Interviewer: The target is a DNA-binding helix-turn-helix protein: MCETDLQMPNLGLRIKTQLVAHGYTQKDAAGVLGISEATLSNKITGKIKFRAEEIASLAYWLGVPSDGLLGLKPLEVA

The starting binder is an antibody Fv: VH: QVQLQESGPGLVKPSETLSLTCTVSGFSVSGYSLHWVRQAPGKGLEWLGVIFPDGDTYYNTPFTSRLTISVDTSKNQFSLKLSSVTAADTAVYYCARLGGGAIDHWGQGTLVTVSS VL: EIVLTQSPDFQSVTPKEKVTITCRASQSVRIFLHWYQQKPDQSPKLLIKHATELASGIPSRFSGSGSGTDFTLTINSLEAEDAATYYCQQLQTLPFTFGQGTKLEIK

This is the structural model for those sequences.
């Protein structure tokens, strides 16, 4: 998976929507990834890129497929 | 302790801009996603849009060209502007906080009437 | 956009009876479906979140069930104070949407 593909236009929006739906905060997500809230904010807004393993960690934590966060298929699990 | 209160003009003329402010207490506007919902008299709830903690917004499809939601962190307020209003925009407008996965706190609502 | 269709639109009910209200989503919302109660001239109040989780301070006669596309709100022994309009809401996908509402009145 190319790093450019991980920065698809709506990735940050999909992550924010899942945080809202679960009742999680960006602080919680930053803790899951082991990064600062400022760094996560820059990744969500697209100023810096997510790493592939960060997407996978978020997908696992949110209970959704990684391809769903990337917009390649629905966010449903089944 | 958590409170939200809508304020703004109750009467707006057609074609003008509807402008409302939500003043909050008991929490910081920068910590939550903040929502506007409206309800036309005798009708159901209609979700208008959200502003996320990072300042990004998303508006419901019918409002994408007319709606602006913004936040003022120094005043602990967020606001709604809806341009080019018609009688169809007459409604009670609610500001709301989303916490724990659902809207857990609502303002009292303010009626805005669009009339000549 | 996910459309939520509630049934019935209106129901006249007798106290102490069991009442069920349904919400059907046009596509899966998994568990991210919430129920709100709105009494006349009041703001909505959260009843149930994430399909089944009773909100703080809500009487245990209220319960929610379902996942995916079919959801039910149950009032197990209706009280007069439960006369209100009930709305479902989904937060699975933007734009977030509400059902059209179900109004309960006392016979």
């Amino acid at each position: 998976m190319c790093e450019t593909d991980l920065q698809m236009p709506n990735l940050g929006l999909r992550i924010k929507t899942q945080l809202v739906a679960h009742g999680y905060t960006q602080k919680d997500a930053a803790g899951v990834l082991g990064i600062s809230e400022a760094t996560l904010s820059n990744k969500i807004t697209g100023k810096i890129k997510f790493r592939a393993e960060e997407i996978a960690s978020l997908a696992y934590w949110l209970g959704v497929p990684s391809d769903g966060l990337l917009g390649l298929k629905p966010l449903e699990v089944a | 302790q958590v409170q939200l209160q809508e304020s703004g003009p109750g009467l707006v003329k057609p074609s003008e801009t509807l402008s409302l402010t939500c003043t909050v207490s008991g929490f910081s506007v920068s910590g939550y996603s903040l929502h506007w919902v409206r309800q036309a008299p005798g009708k159901g709830l209609e979700w208008l849009g959200v502003i996320f903690p990072d300042g990004d917004t998303y508006y419901n499809t019918p409002f994408t060209s007319r709606l602006t939601i913004s936040v003022d962190t120094s005043k602990n307020q967020f606001s709604l502007k809806l341009s080019s209003v018609t009688a169809a925009d007459t409604a009670v407008y609610y500001c709301a906080r989303l916490g724990g996965g659902a809207i857990d706190h609502w303002g009292q609502g303010t009626l805005v009437t669009v009339s000549s | 956009e996910i459309v939520l269709t509630q049934s019935p639109d209106f129901q006249s009910v007798t106290p102490k009876e069991k009442v069920t209200i349904t919400c059907r989503a046009s596509q899966s919302v998994r568990i991210f479906l919430h129920w709100y109660q709105q009494k006349p001239d009041q703001s909505p109040k959260l009843l149930i979140k994430h399909a089944t989780e009773l909100a703080s301070g809500i009487p245990s006669r209220f319960s929610g069930s379902g996942s995916g596309t079919d959801f039910t709100l149950t009032i197990n022994s209706l009280e007069a104070e439960d006369a209100a309009t009930y709305y479902c809401q989904q937060l699975q996908t933007l734009p977030f949407t509400f059902g059209q509402g179900t109004k309960l009145e006392i016979k």

Where do they meet?

Designer: On a mostly helical patch. With each chain numbered sequentially, heavy-chain F52, Y58 and L98 and light-chain L94 and F96 cover target L13, T17 and V20. Heavy-chain D54 and D56 form salt bridges with target K16. Light-chain F32, H50 and L91 gather around target A21 and H22, and light-chain R30 hydrogen-bonds to target Q18. All structures and binding effects here are predictions, not measurements.

Interviewer: What do light-chain R to Y at position 30 and F to K at position 96 do to the strength of the complex?

Designer: They weaken it greatly in the prediction, leaving no reliable pose. The first removes the arginine that bonds to target Q18, and the second puts a charge where a ring rests on target T17 and V20. Either could be responsible, and the starting design remains the parent.

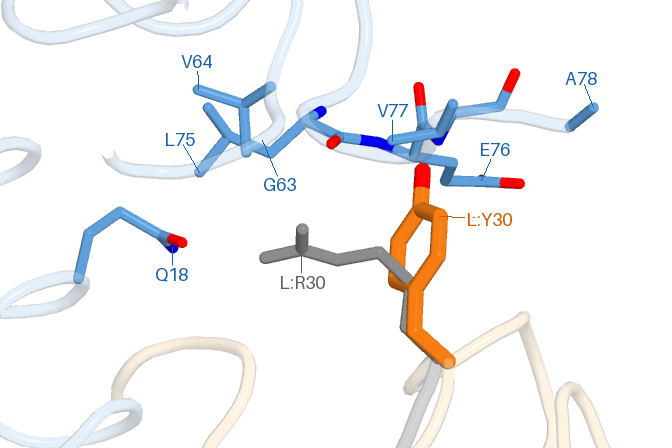
Light-chain R to Y at position 30, overlaid on the parent's pose, with the old side chain gray, the new one orange and target residues including Q18 and E76 blue. Throughout, dashed lines are the polar contacts of just the one model drawn; the description keeps to bonds found in a majority of the models.

Interviewer: If the parent acquires heavy-chain D to L at position 54 and light-chain S to G at position 28, which way does binding move?

Designer: Sharply downward, by prediction, with no dependable pose. Leucine cannot keep the salt bridge to target K16, and glycine lacks the side chain of the serine lying against target E76. Their effects cannot be separated here.

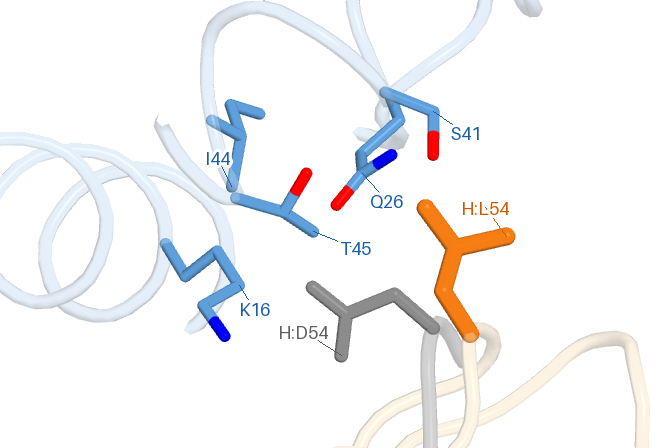
Heavy-chain D to L at position 54, with target K16, Q26 and I44.

Interviewer: Does heavy-chain G to N at position 101 loosen the hold on the target?

Designer: Yes, the predicted hold is far weaker and the pose uncertain. This CDR-H3 glycine grazes target V20 through G23, so there may be little room for a side chain.

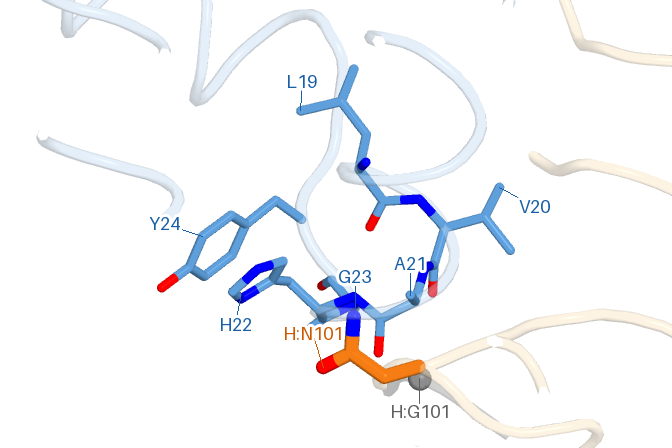
Heavy-chain G to N at position 101, overlaid on the parent's pose beside target L19 through Y24.

Interviewer: Is the binder improved by heavy-chain G to Y at position 101 with light-chain Q to N at position 92?

Designer: It appears not; predicted binding is much worse, with no settled pose. A ring may crowd the glycine's spot, though shortening the glutamine, which brushes target T17, Q18, L75 and E76, could also contribute.

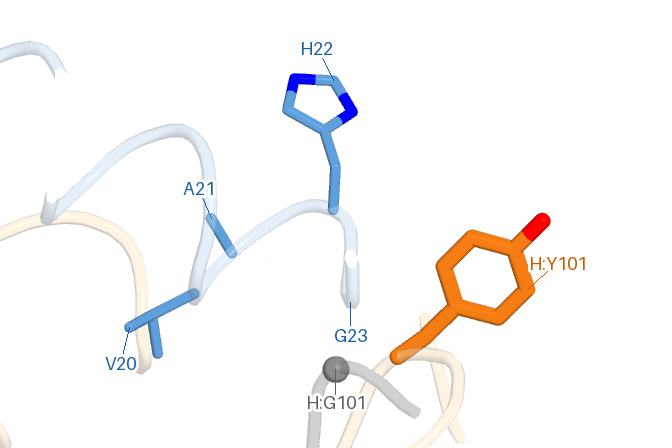
Heavy-chain G to Y at position 101, with target V20 through G23.

Interviewer: How would you describe the impact of light-chain I to K at position 31?

Designer: Positive, in the prediction, and this variant becomes the parent. Neither residue makes a lasting target contact from this CDR-L1 position, so the contacts do not explain the gain.

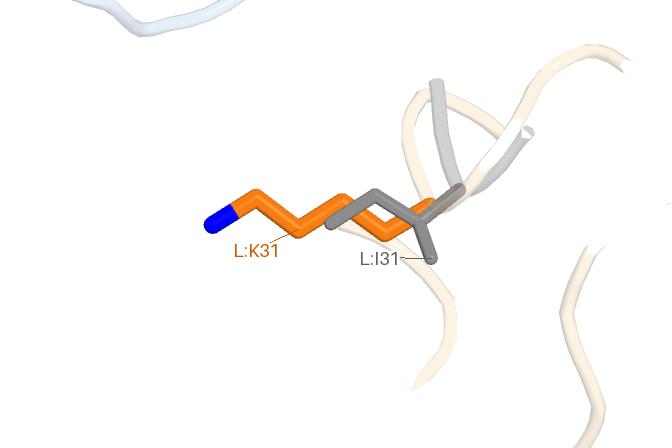
Light-chain I to K at position 31, with no target residue near enough to draw.

Interviewer: Is heavy-chain L to G at position 98 with light-chain F to K at position 96 predicted to improve on this parent?

Designer: No, it is a large step backward, without a trustworthy pose. Both original residues press against target V20. Removing one side chain and charging the other probably spoils that nonpolar cover.

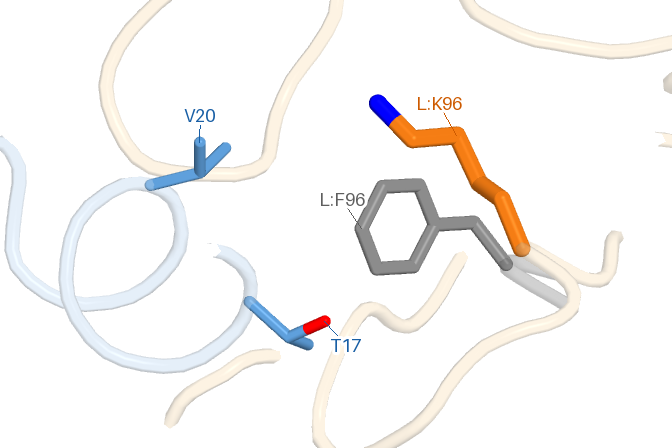
Light-chain F to K at position 96, with target T17 and V20.

Interviewer: What do heavy-chain Y to H at position 58 and G to Y at position 101 do to the complex?

Designer: They are predicted to weaken it severely, leaving its arrangement unclear. Histidine offers target L13 a smaller, more polar ring, and tyrosine again replaces the glycine near target V20. Neither replacement is isolated.

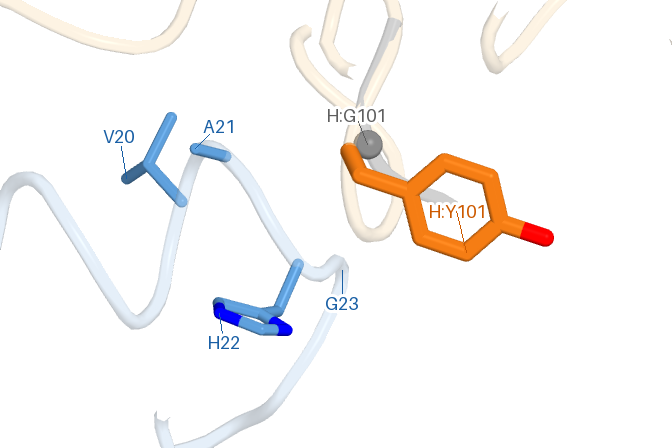
Heavy-chain G to Y at position 101, overlaid on the parent's pose beside target V20 through G23.

Interviewer: Suppose the parent takes heavy-chain S to R at position 33. Where does binding go?

Designer: Far downward in the prediction, with no convincing pose. The small CDR-H1 serine only skims target V20. A long, charged arginine plausibly fits badly beside that nonpolar side chain.

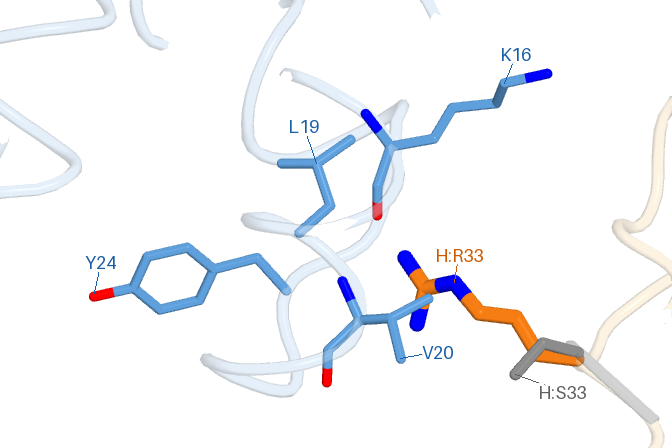
Heavy-chain S to R at position 33, overlaid on the parent's pose beside target K16 and V20.

Interviewer: Does heavy-chain F to E at position 52 reduce the hold?

Designer: Yes, the modelled hold drops steeply, and no clear pose emerges. The CDR-H2 ring spans target L13, K16 and V20. Glutamate might seem a partner for the lysine, but this spot apparently needs broad hydrophobic contact more than another charge.

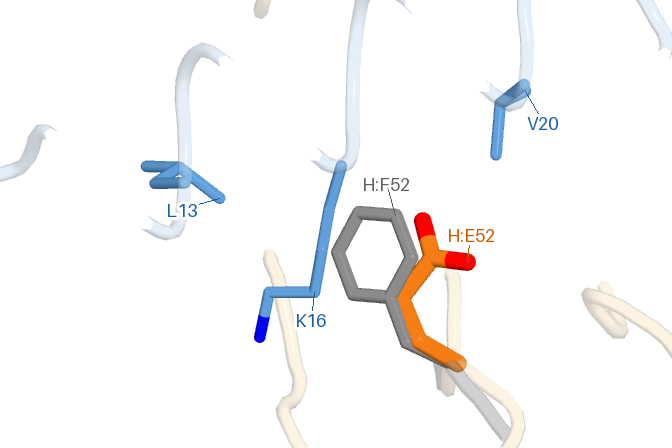
Heavy-chain F to E at position 52, overlaid on the parent's pose beside target L13, K16 and V20.

Interviewer: Do heavy-chain D to G at position 54 and light-chain L to I at position 91 improve the binder?

Designer: It appears not; computed binding worsens. Isoleucine still meets target A21, but glycine gives up the salt bridge and packing with target K16, the likelier cause. Light-chain H50 also loses its packing against target H22, and light-chain Q92 loses the hydrogen bond it makes to the target L75 backbone in the parent.

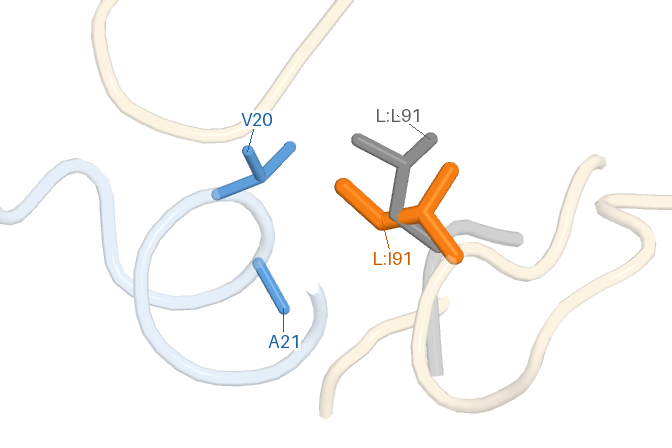
Light-chain L to I at position 91, with target V20 and A21.

Interviewer: What is the impact of light-chain L to Y at position 91?

Designer: Strongly negative, by prediction, and the binder cannot be placed reliably. This CDR-L3 leucine sits against target A21, where tyrosine is probably too bulky.

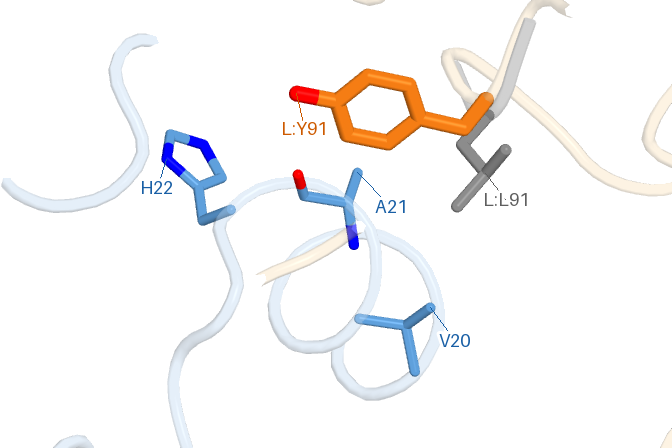
Light-chain L to Y at position 91, overlaid on the parent's pose beside target V20, A21 and H22.

Interviewer: Are light-chain L to V at position 91 and Q to N at position 92 predicted to beat the parent?

Designer: Yes, they are an improvement, and both carry forward. Valine keeps the contact with target A21 using less bulk. Position 92 exchanges its hydrogen bond to the target L75 backbone for a backbone hydrogen bond with target Q18. This round cannot divide the credit.

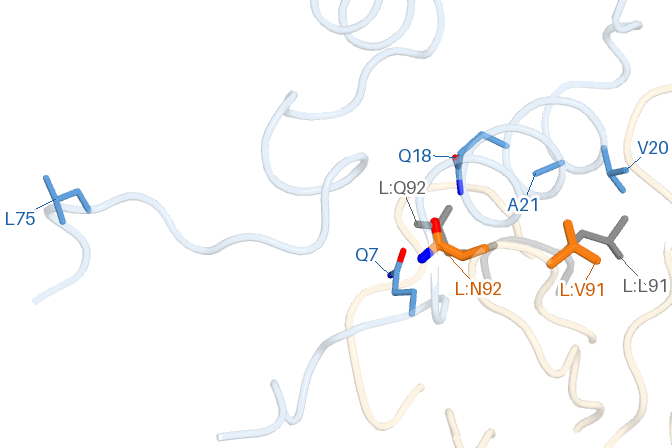
Light-chain L to V at position 91 and Q to N at position 92, with target Q18, A21 and L75.

Interviewer: What happens to the complex with heavy-chain G to K at position 101 and light-chain T to D at position 93?

Designer: Its predicted strength falls a long way. Where glycine grazes target V20 through G23, lysine brushes only G23. Aspartate gains just faint contact with target T17 and L75, where threonine has no steady partner. Earlier rounds point toward the lost glycine.

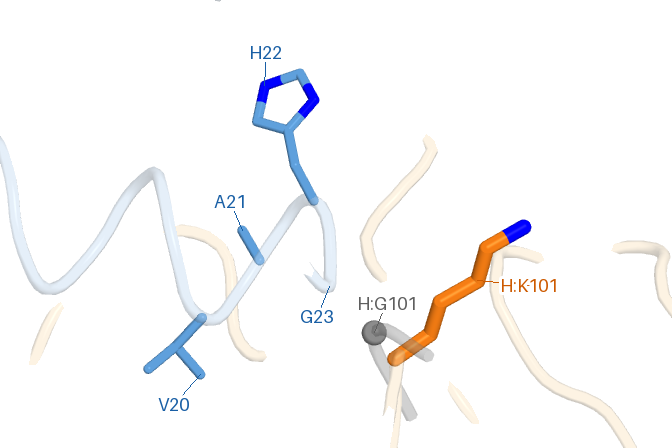
Heavy-chain G to K at position 101, with target V20 through G23.

Interviewer: Which way would binding move with heavy-chain I to T at position 103 and light-chain N to Q at position 92?

Designer: Probably nowhere; the prediction is about level, so the parent stays. Heavy-chain position 103 has no steady target contact either way, and light-chain S28 picks up contact with target E76. Glutamine keeps the backbone hydrogen bond with target Q18, so that bond does not require asparagine.

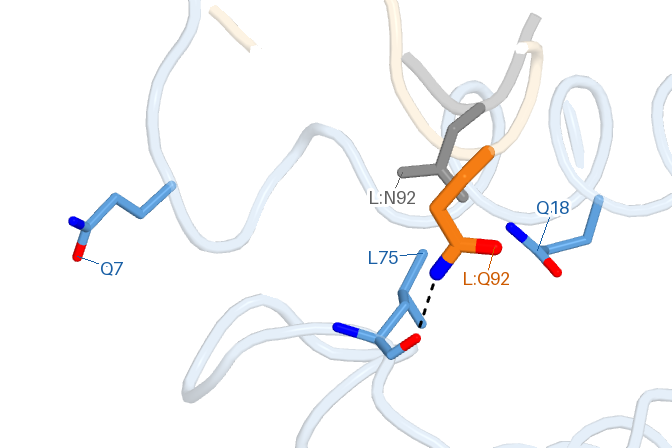
Light-chain N to Q at position 92, with target Q7, Q18 and L75.

Interviewer: Does light-chain F to Q at position 32 weaken the grip?

Designer: Yes, the predicted grip is reduced. Phenylalanine lies against target A21 and H22, while glutamine keeps only A21. A flat aromatic face seems to suit the histidine better than a flexible amide.

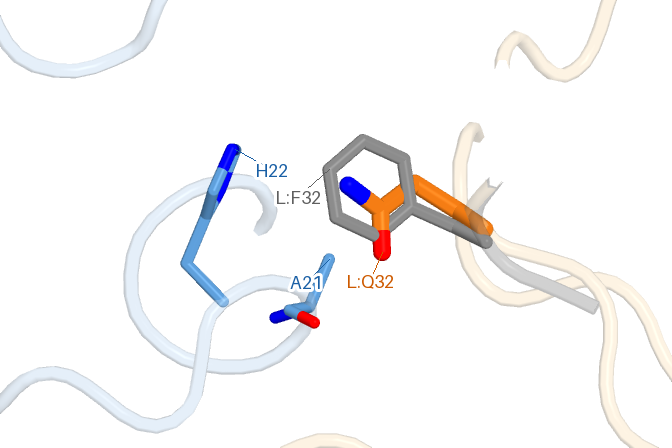
Light-chain F to Q at position 32, with target A21 and H22.

Interviewer: Is the binder improved by heavy-chain P to T at position 53 and L to I at position 98?

Designer: It appears so; predicted binding improves, and this becomes the parent. Threonine lightly touches target Q26, whereas proline has no steady contact, and isoleucine keeps leucine's contact with target V20. A more adaptable CDR-H2 or a snugger fit could explain it.

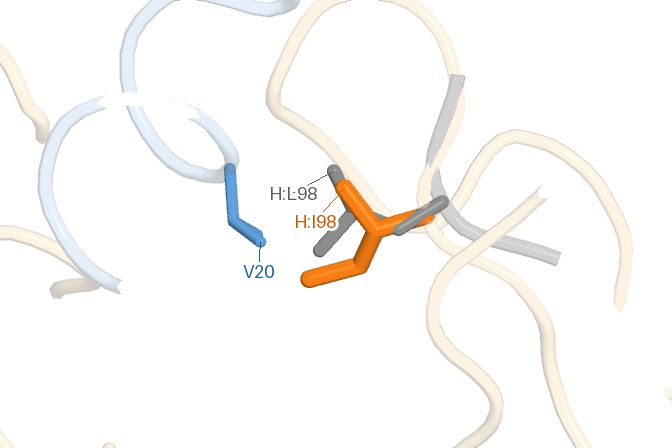
Heavy-chain L to I at position 98, with target V20.

Interviewer: How would you describe the effect of heavy-chain G to I at position 101 with light-chain L to P at position 94?

Designer: Very negative in the prediction, with the pose unresolved. Isoleucine adds bulk near target V20 through G23, while proline removes the leucine covering target L13 and T17 and may distort CDR-L3.

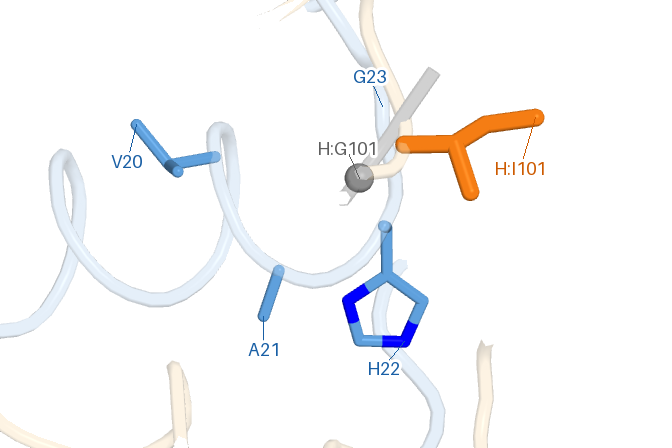
Heavy-chain G to I at position 101, with target V20 through G23.

Interviewer: Are heavy-chain D to R at position 56 and G to P at position 101 predicted to improve on the parent?

Designer: No, they are a major step backward, with no credible pose. Arginine puts a like charge where aspartate pairs with target K16, and proline restricts the backbone beside target V20 through G23. Both may hurt.

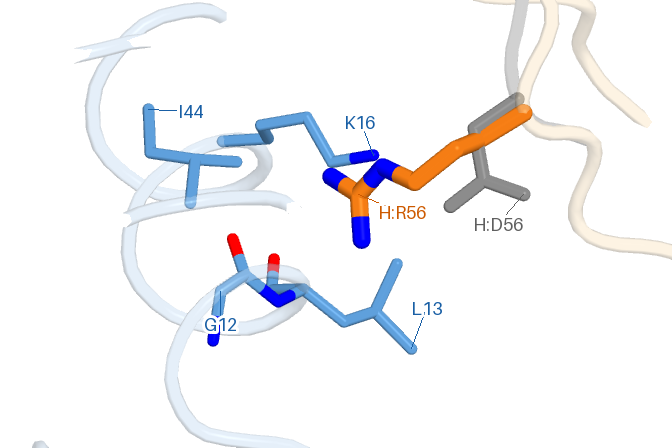
Heavy-chain D to R at position 56, overlaid on the parent's pose beside target L13 and K16.

Interviewer: Which design comes out best overall?

Designer: The one carrying light-chain K31, V91 and N92 with heavy-chain T53 and I98: VH: QVQLQESGPGLVKPSETLSLTCTVSGFSVSGYSLHWVRQAPGKGLEWLGVIFTDGDTYYNTPFTSRLTISVDTSKNQFSLKLSSVTAADTAVYYCARIGGGAIDHWGQGTLVTVSS VL: EIVLTQSPDFQSVTPKEKVTITCRASQSVRKFLHWYQQKPDQSPKLLIKHATELASGIPSRFSGSGSGTDFTLTINSLEAEDAATYYCQQVNTLPFTFGQGTKLEIK

It is predicted to bind far better than the start, with a confidently modelled interface.

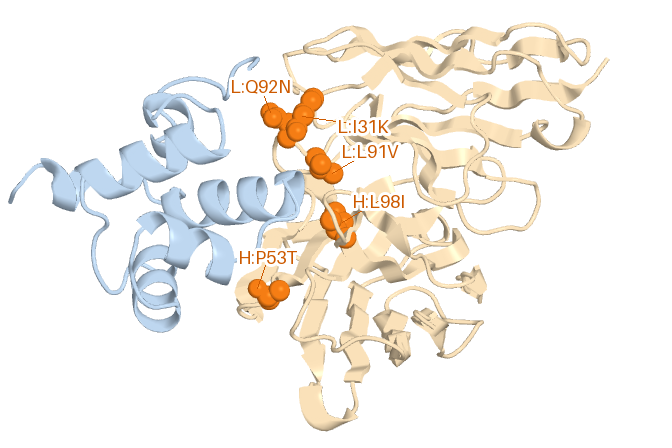
The whole final complex, with the target pale blue, the binder pale orange and side chains that differ from the start as orange spheres.

Interviewer: So what does this target want from a binder?

Designer: The predictions favor nonpolar cover over target L13, T17 and V20, supplied by heavy-chain F52, Y58 and I98 and light-chain L94 and F96. They favor acidic residues at heavy-chain 54 and 56 for target K16, an aromatic ring at light-chain 32 for target A21 and H22, and a compact aliphatic residue at light-chain 91.

Hydrogen bonds complete the site: light-chain H50 reaches the backbone of target A21, and light-chain R30 and N92 engage target Q18. That arginine also bonds to the target L62 backbone and lies against target E76 and V77.

The predictions disfavor charge in the hydrophobic patch, loss of the acidic residues, and bulk at heavy-chain 33 or light-chain 91, though some of that evidence comes from paired replacements. They favor keeping heavy-chain G101, since every variant without it fares far worse. The predicted gains come with conservative replacements at the interface and changes at its margins.